# Antibody design against a DUF448 protein

The target was a DUF448 domain-containing protein from the Terrabacteria group: MKKIPMRRCLVSGEMLPKKELLRIVKTPDGHLKVDATGKLNGHGGYLKKDFQILEMAIKRKTLEKVFGMPVEATLYEEIKRLI

The starting antibody Fv, with its heavy chain (HC) and light chain (LC) each numbered sequentially, was: VH: EVKLEESGGGLVQPGGSMKLSCAASGFTFGKFLIDWVRQSPEKGLEWVAEIDVILGQIAIHYAESVKGRFTVSRDDSKSSVYLQMNSLRAEDTGIYYCSGGPTDYWGQGTLVTVSA VL: QVVLTQSPGIMSASPGEKVTITCSASSSPGTFYWFQQKPGTSPKLWIYSAPFLTSGVPARFRGSGSGTSYSLTISRMEAEDAATYYCQQYGGDSTTFGGGTKLEIK

The predicted pose of the binder on its target:
């Protein structure tokens, strides 16, 4: 039986199919990027493709806390476009 | 409906202690950040402390002005966050809000007056 | 730690005027926010991550800025916009607020 890959949303804690999530990765050179292919090297986490989830992540500083670095507004704008 | 409600404020002498409560309802309590923020006429809004859950772990941070004197804790069974305030000073006087949850929710605040 | 300095401390504006409130950071801040507060009420998140408006905030509001200089702009002042506005930043393990700007209607 084939299983759909499931990952946990950093904000909601909900297990979701990967296609419903955006992967955010801190690359080895210290940059945060959206990883649309799943192939970027680095420490990663997932967010549900949902505007309320993005708003909560920004208000809770979820990405800053998980990745231990400031998050640029341009990253949030890119995430919003991909929702 | 999401609600945050502070309680426990009042009058206290310098050097005294007080414990504030923040009761939360209308959301799954243990997943969300709760901040304590205070307000006075002299300083405006001032962040005091936070309690959050990051990667399944509790994370707590304090403003430098309150480290060593204030302690944040939570009780998931009561959907509550607490602020234990010790060694209180006049400059700790203000309205104390809890804020956070799934979006931007604030309680109505509880007044703490530290006066000789 | 990052210190936020708001300017002006108090200002008045007539209906229809453009309003600009500024917030300067002592060093490169983290994620930047604006709060609105009316007398007798709790603060409300108004603008987050610089350009994003909270749901229900009128489109006449705009957040902008980069580096150490940020502003909140109201394109046309309305009476309901009279309030105190606070800037806030988060950069790692700490949060700081600006001192506030009281905006009054003439």
């Amino acid at each position: 039986m084939k299983k759909i890959p499931m990952r946990r949303c950093l904000v909601s804690g909900e297990m979701l199919p990967k296609k419903e999530l955006l992967r955010i990765v801190k690359t080895p050179d210290g940059h945060l990027k959206v990883d649309a292919t799943g192939k970027l090297n680095g420490h990663g986490g997932y967010l549900k493709k949902d505007f309320q989830i993005l708003e909560m992540a920004i208000k809770r500083k979820t990405l800053e806390k998980v990745f231990g670095m400031p998050v640029e507004a341009t990253l949030y704008e890119e995430i919003k476009r991909l929702i | 409906e999401v609600k945050l409600e502070e309680s426990g404020g009042g009058l206290v002498q310098p050097g005294g202690s007080m414990k504030l409560s923040c009761a939360a309802s209308g959301f799954t309590f243990g997943k969300f950040l709760i901040d304590w923020v205070r307000q006075s006429p002299e300083k405006g809004l001032e962040w005091v402390a936070e309690i959050d859950v990051i990667l399944g772990q509790i994370a707590i941070h304090y403003a430098e002005s309150v480290k060593g004197r204030f302690t944040v804790s939570r009780d998931d069974s009561k959907s509550s966050v607490y602020l234990q305030m010790n060694s209180l000073r006049a400059e700790d006087t203000g309205i104390y809000y809890c804020s956070g949850g799934p979006t931007d929710y604030w309680g109505q605040g509880t007044l703490v007056t530290v006066s000789a | 730690q990052v210190v936020l300095t708001q300017s002006p401390g108090i200002m008045s504006a007539s209906p229809g005027e453009k309003v600009t409130i500024t917030c300067s950071a002592s060093s490169s801040p983290g994620t930047f926010y604006w709060f609105q507060q009316k007398p007798g009420t709790s603060p409300k998140l108004w603008i987050y991550s610089a350009p994003f408006l909270t749901s229900g905030v009128p489109a006449r509001f705009r957040g902008s800025g980069s580096g150490t200089s940020y502003s909140l702009t109201i394109s046309r002042m309305e009476a309901e916009d009279a309030a105190t506005y606070y800037c806030q930043q988060y950069g790692g393990d700490s949060t700081t607020f600006g001192g506030g700007t009281k905006l009054e209607i003439k």

Every structure and binding effect described here was computed rather than measured.

1. The first mutant combined HC Leu33→Arg and HC Asp104→Glu. The leucine, in CDR-H1, had rested against the target's Arg60, and the aspartate, in CDR-H3, against its Lys59. Predicted binding was much weaker than for the starting design, which remained the current lead. No reliable pose emerged. Placing one arginine beside another may have caused repulsion, though the longer acid could also have contributed.

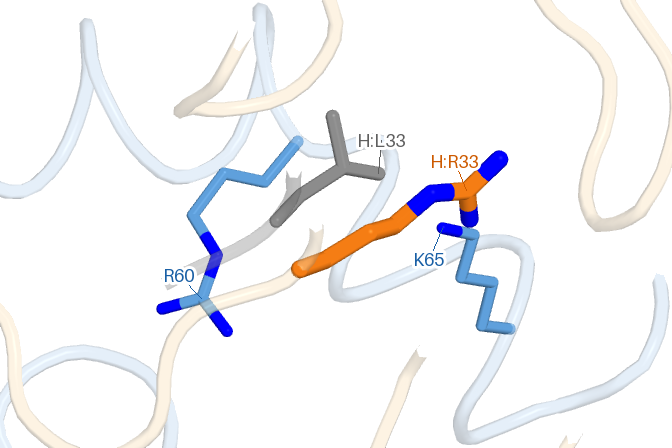
HC Leu33→Arg overlaid on the starting pose near Arg60 and Lys65, with the old side chain gray, the new one orange and target residues blue. In every panel, a dashed line is a polar contact in that particular model; the description keeps to bonds found in a majority of the models.

2. Next came HC Gly101→Asp, LC Thr31→Ser and LC Thr54→Asn. The glycine had no steady contact, LC Thr31 hydrogen-bonded to target Glu64, and LC Thr54 grazed Glu55. This mutant was predicted to bind more tightly and became the current lead, carrying all three changes forward. HC Asp101 lay against Arg60, LC Ser31 kept the Glu64 bond while reaching the Val71 backbone, and LC Asn54 hydrogen-bonded to Lys59. An acid and an amide plausibly suited this basic stretch of the target, but no single change could be credited.

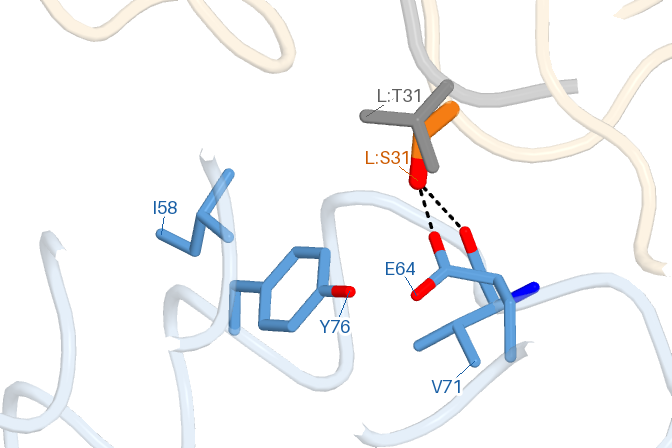
LC Thr31→Ser with target Ile58, Glu64, Val71 and Tyr76.

3. HC Leu55→Asp was paired with LC Tyr90→Gln. The CDR-H2 leucine had packed against target Arg8 and Leu10, and the CDR-L3 tyrosine against Lys61, Glu64 and Lys65. The pair was predicted to bind far more weakly, and the model could not place it with confidence. Even charged residues have greasy stems, and the smaller polar replacements may have covered them poorly.

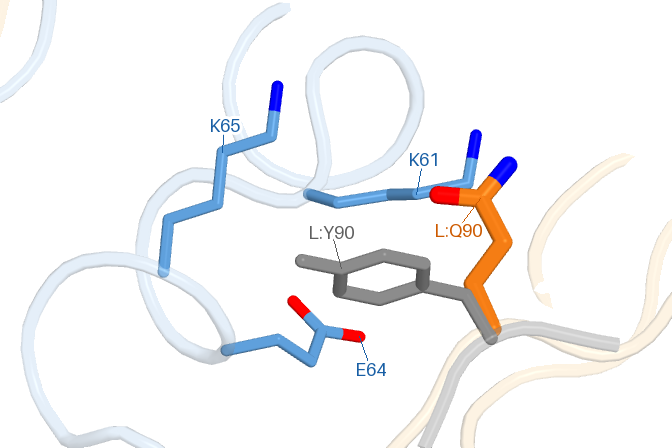
LC Tyr90→Gln overlaid on the lead's pose beside target Lys61, Glu64 and Lys65.

4. This mutant carried HC Glu50→Tyr, LC Tyr48→Asn and LC Pro51→His. The glutamate had formed a salt bridge with target Lys65, and the proline had brushed Glu77. LC Tyr48, a framework residue, had hydrogen-bonded to Glu55 and lain across Glu55, Ile58 and Lys59. Modelled binding was much weaker, with no dependable pose. Giving up a charge pair and a broad aromatic contact together was a likely cause.

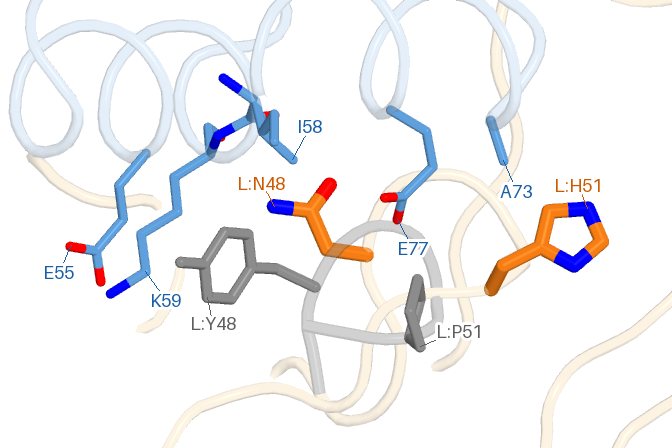
LC Tyr48→Asn and LC Pro51→His with target Glu55, Ile58, Lys59, Ala73 and Glu77.

5. HC Asp52→Tyr, HC Val53→Leu and LC Tyr33→Arg were tried together. The aspartate had bridged to target Arg60 and Lys65, and the valine's backbone had bonded to Arg60. The CDR-L1 tyrosine had hydrogen-bonded to the Ile58 backbone and leaned on Lys61. The mutant was predicted to bind much more weakly, and its placement was uncertain. An arginine facing Lys61 was one possible culprit among the three.

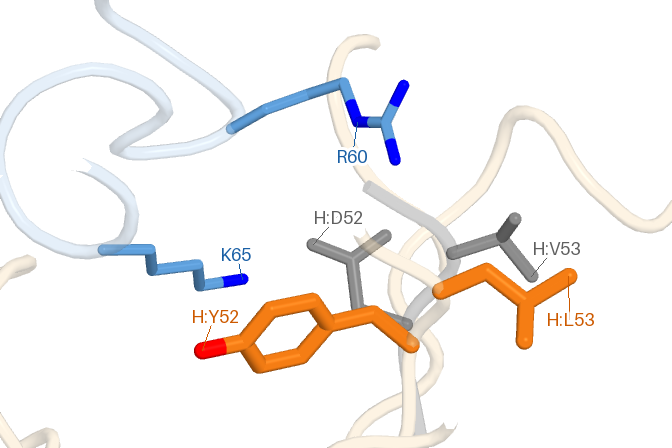
HC Asp52→Tyr and HC Val53→Leu overlaid on the lead's pose near target Arg60 and Lys65.

6. HC Leu55→Tyr and LC Gly30→Tyr introduced aromatic rings in both chains. The leucine had covered target Arg8 and Leu10, while the glycine had skimmed Pro70 and Val71. The prediction was for far weaker binding, without a credible pose. Either site may have lacked room for a ring, particularly where glycine had let CDR-L1 approach the target's loop.

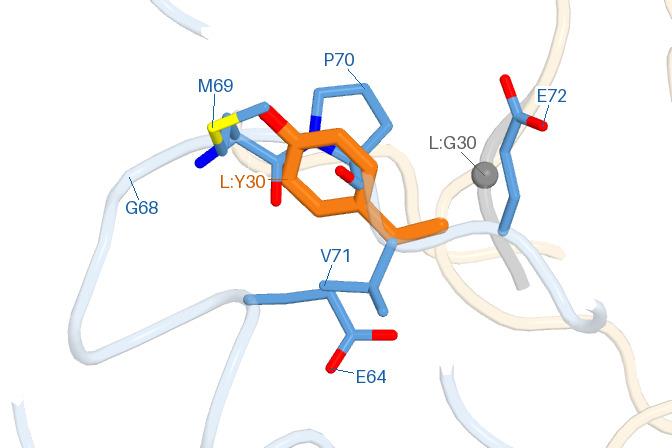
LC Gly30→Tyr overlaid on the lead's pose beside target Glu64 and the loop from Gly68 to Glu72.

7. The changes here were HC Pro102→Trp, LC Ser31→Asp and LC Tyr48→Phe. The proline had packed against target Met56 and Arg60, the serine had bonded to Glu64 and Val71, and the tyrosine to Glu55. This mutant was predicted to bind more weakly. The tryptophan lay on Lys59, and the phenylalanine kept its packing but had no hydroxyl for Glu55. LC Asp31 touched Tyr76 and sat close to Glu64, where like charges probably repelled. HC Asp52 and HC Val53 also lost their bonds to Arg60.

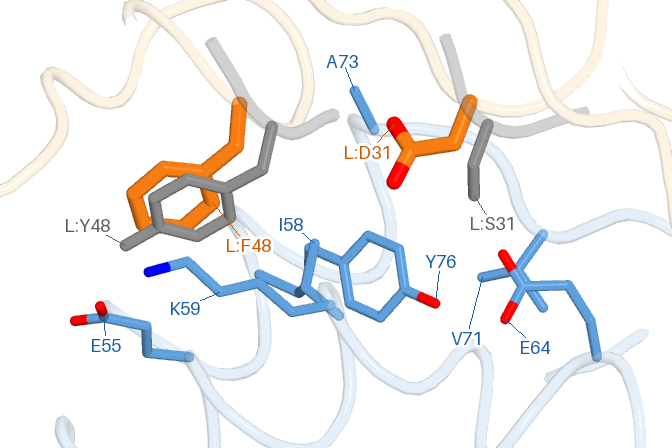
LC Tyr48→Phe and LC Ser31→Asp with target Glu55, Ile58, Lys59, Glu64, Val71 and Tyr76.

8. HC Val53→Leu and HC Pro102→Val were joined by LC Ser31→Arg. The valine's backbone had bonded to target Arg60, the proline had rested on Met56 and Arg60, and the serine had bonded to Glu64 and Val71. Much weaker binding was predicted, and no trustworthy pose was found. Arginine might complement Glu64 in charge, but its length may have been awkward where serine had fitted against the target's backbone.

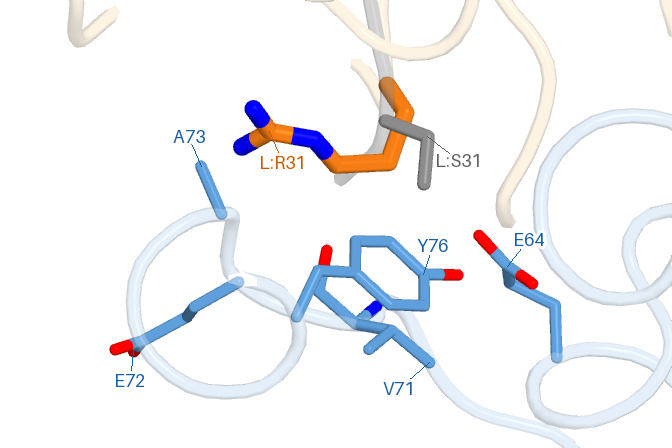
LC Ser31→Arg with target Glu64, Val71, Glu72, Ala73 and Tyr76.

9. HC Asp52→Trp and HC Ile54→Val both altered CDR-H2. The aspartate had made salt bridges with target Arg60 and Lys65, and the isoleucine had packed against Lys65. The mutant was predicted to bind much more tightly and became the current lead. The tryptophan now lay on Lys65 and the valine on Val66. LC Ser31 gained a backbone-to-backbone bond with Val71 and LC Gln88 a hydrogen bond to Lys61, while HC Val53 let go of Arg60 and LC Phe52 of Tyr76. A broad ring suits a lysine's long side chain, and the shorter valine may have made room for it. Tyrosine at HC 52 had come with different companions in mutant 5, so the ring's own contribution stayed unclear.

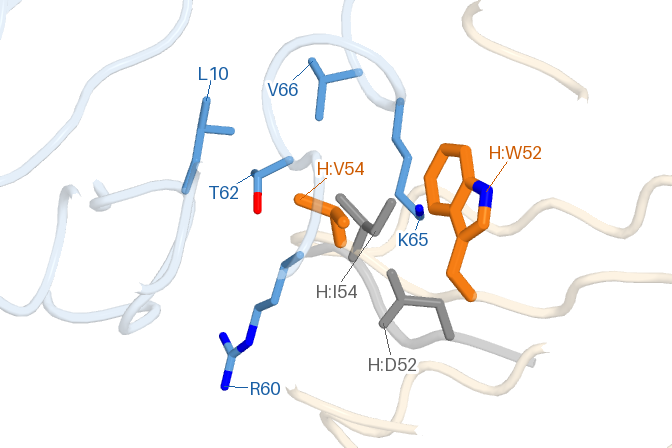
HC Ile54→Val and HC Asp52→Trp with target Leu10, Arg60, Thr62, Lys65 and Val66.

10. HC Leu55→Phe was combined with LC Tyr48→Gln and LC Ser49→Ile. The leucine had sat on target Arg8 and Leu10, the tyrosine on Glu55, Ile58 and Lys59, and the serine lightly on Ile58, Ala73 and Tyr76. This combination was predicted to bind far more weakly than the current lead and could not be placed reliably. Glutamine can hydrogen-bond, but probably could not replace the tyrosine's flat face against the helix.

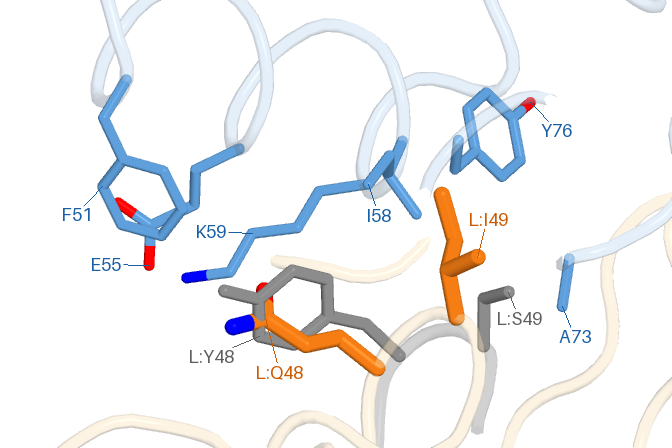
LC Tyr48→Gln and LC Ser49→Ile overlaid on the lead's pose near target Glu55, Ile58, Lys59, Ala73 and Tyr76.

11. LC Ser31→Arg and LC Tyr48→Phe were tested as a pair. The serine had bonded to the backbone of target Val71, and the tyrosine had bonded to Glu55 while covering Glu55, Ile58 and Lys59. Computed binding weakened sharply. The arginine lay against Tyr76 without the Val71 bonds, the phenylalanine retained only Lys59, and HC Pro102 left Met56. Both changes removed hydrogen bonds that had probably helped seat the light chain.

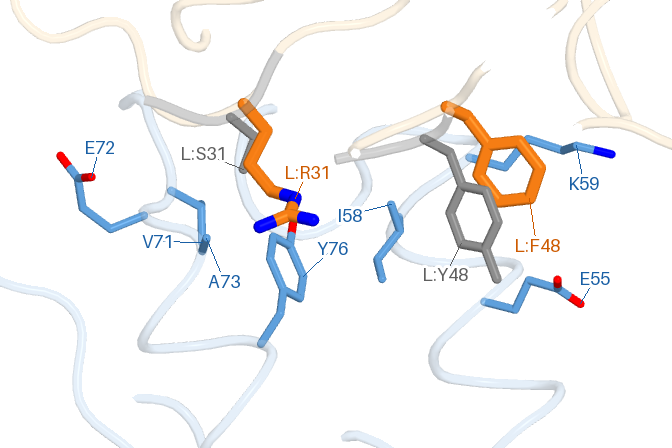
LC Ser31→Arg and LC Tyr48→Phe with target Glu55, Ile58, Lys59, Val71 and Tyr76.

12. LC Ser49→Thr added a methyl group, and LC Tyr90→Phe removed a hydroxyl. The serine had only grazed target Ile58, Ala73 and Tyr76, whereas the tyrosine had packed against Lys61, Glu64 and Lys65. The mutant was predicted to bind much more weakly. The threonine pressed on Ile58 and Tyr76, the phenylalanine kept the tyrosine's partners, and LC Ser31 lost its backbone-to-backbone bond with Val71. These modest shifts did not readily explain so large a drop.

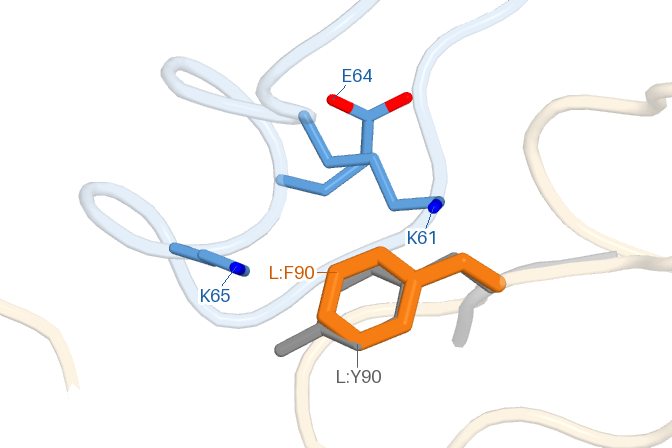
LC Tyr90→Phe with target Lys61, Glu64 and Lys65.

13. HC Gln57→Leu came with HC Asp104→Tyr. The glutamine had been in marginal contact with target Lys65 and Val66, and the aspartate had formed a salt bridge with Lys59. Predicted binding fell steeply, and the pose was left unresolved. Losing the charge pair may have mattered, but glutamate here had also been part of a weaker design in mutant 1, so side-chain size could count too.

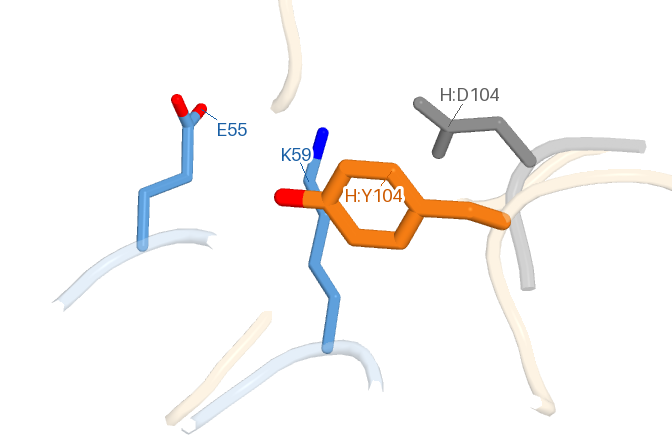
HC Asp104→Tyr overlaid on the lead's pose near target Glu55 and Lys59.

14. HC Asp101→Ser and LC Gly92→Leu altered the third CDR of each chain. In the current lead, the aspartate formed a salt bridge with target Arg60, and the glycine brushed Glu64, Lys65, Gly68 and Met69. The pair was predicted to bind far more weakly, with no convincing pose. Serine could not balance the arginine's charge, and leucine may have crowded the target's loop.

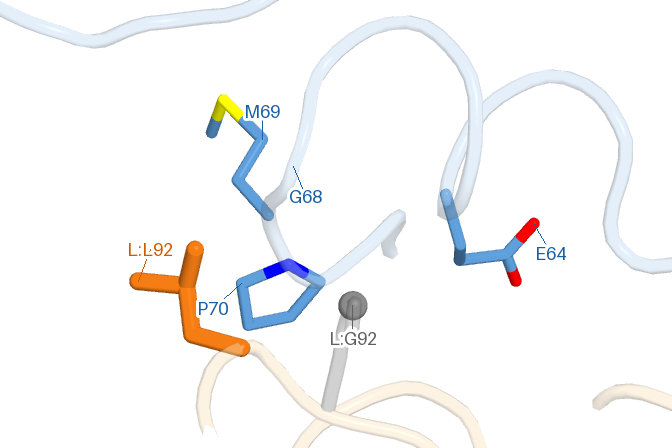
LC Gly92→Leu with target Glu64, Gly68, Met69 and Pro70.

15. This mutant carried LC Pro29→Val, LC Gly30→Val and LC Gly91→Asn. The proline had packed against target Glu72, and the glycines had skimmed the loop from Gly68 to Glu72. Much weaker binding was predicted. LC Val30 met Glu64 and Pro70 and LC Phe52 regained Tyr76, but the other two new residues had no steady contact. LC Ser31 lost its Val71 bonds and LC Tyr90 left Glu64, suggesting that added bulk had nudged the light-chain loops out of position.

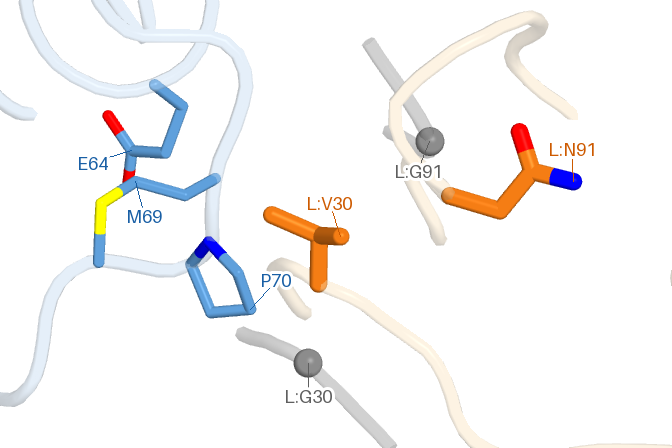
LC Gly30→Val and LC Gly91→Asn near target Glu64, Met69 and Pro70, with the lead overlaid on the mutant's pose.

16. LC Ser28→Ala, LC Tyr48→Ser and LC Gln88→Trp were made together. The serine had just reached target Pro70, the tyrosine had covered Glu55, Ile58 and Lys59, and the glutamine had hydrogen-bonded to Lys61. The mutant was predicted to bind much more weakly and yielded no reliable complex. Serine was probably too short to cover the helix, and tryptophan lacks the oxygen that could accept the lysine's hydrogen bond.

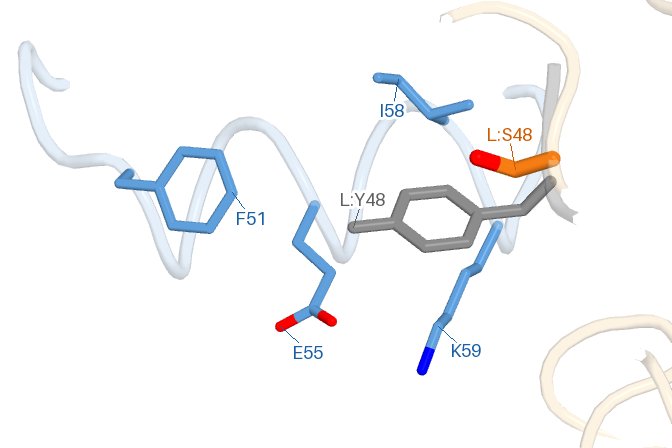
LC Tyr48→Ser overlaid on the lead's pose near target Phe51, Glu55, Ile58 and Lys59.

17. HC Pro102→Gln accompanied LC Tyr48→Asn and LC Ala50→Trp. The proline had rested on target Met56 and Lys59, the tyrosine on Glu55, Ile58 and Lys59, and the alanine lightly on Ala73 and Glu77. Modelled binding was far weaker. The glutamine merely brushed Arg60 and the asparagine Ile58, and LC Ser31 lost its backbone-to-backbone bond with Val71. The tryptophan packed against Ala73 and Glu77, and LC Tyr90 gained a bond to Lys65, but these apparently could not offset the lost grip on the helix.

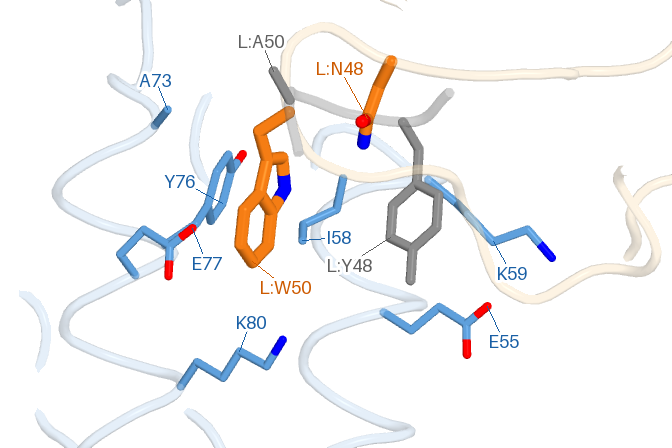
LC Tyr48→Asn and LC Ala50→Trp with target Glu55, Ile58, Lys59, Ala73 and Glu77.

Mutant 9 was the best design overall, with a confidently modelled interface and much tighter predicted binding than the start. It carried HC Asp52→Trp, HC Ile54→Val, HC Gly101→Asp, LC Thr31→Ser and LC Thr54→Asn: VH: EVKLEESGGGLVQPGGSMKLSCAASGFTFGKFLIDWVRQSPEKGLEWVAEIWVVLGQIAIHYAESVKGRFTVSRDDSKSSVYLQMNSLRAEDTGIYYCSGDPTDYWGQGTLVTVSA VL: QVVLTQSPGIMSASPGEKVTITCSASSSPGSFYWFQQKPGTSPKLWIYSAPFLNSGVPARFRGSGSGTSYSLTISRMEAEDAATYYCQQYGGDSTTFGGGTKLEIK

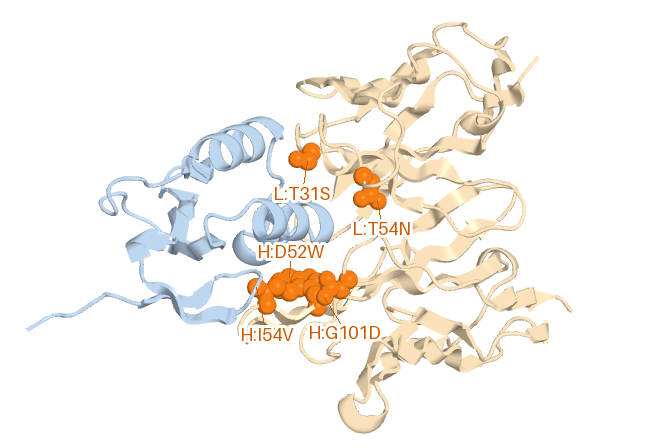
The final complex, with the target pale blue, the binder pale orange and the side chains that differ from the start as orange spheres.

Because changes always came in groups, the preferences at individual positions were inferences. Along the target's basic stretch from Lys59 to Lys65, the predictions favored a mix of charge pairing and packing. The acids HC Asp104, HC Asp101 and HC Glu50 paired with Lys59, Arg60 and Lys65, while LC Asn54 and LC Gln88 hydrogen-bonded to Lys59 and Lys61. HC Leu33, HC Trp52 and LC Tyr90 lay along these long target side chains.

The predictions also favored tyrosines at LC 33 and LC 48 against the helix around Ile58, and compact nonpolar residues at HC 54, HC 55 and HC 102, facing Val66, Leu10 and Met56 respectively. Beside the target's Gly68 to Glu72 loop, they favored small residues: serine at LC 31 and glycines at LC 30, 91 and 92.

The changes to avoid, on these predictions, were like charges facing Arg60, Lys61 or Glu64, added bulk against that loop, and replacement of LC Tyr48, for which even phenylalanine appeared only in mutants predicted to bind more weakly.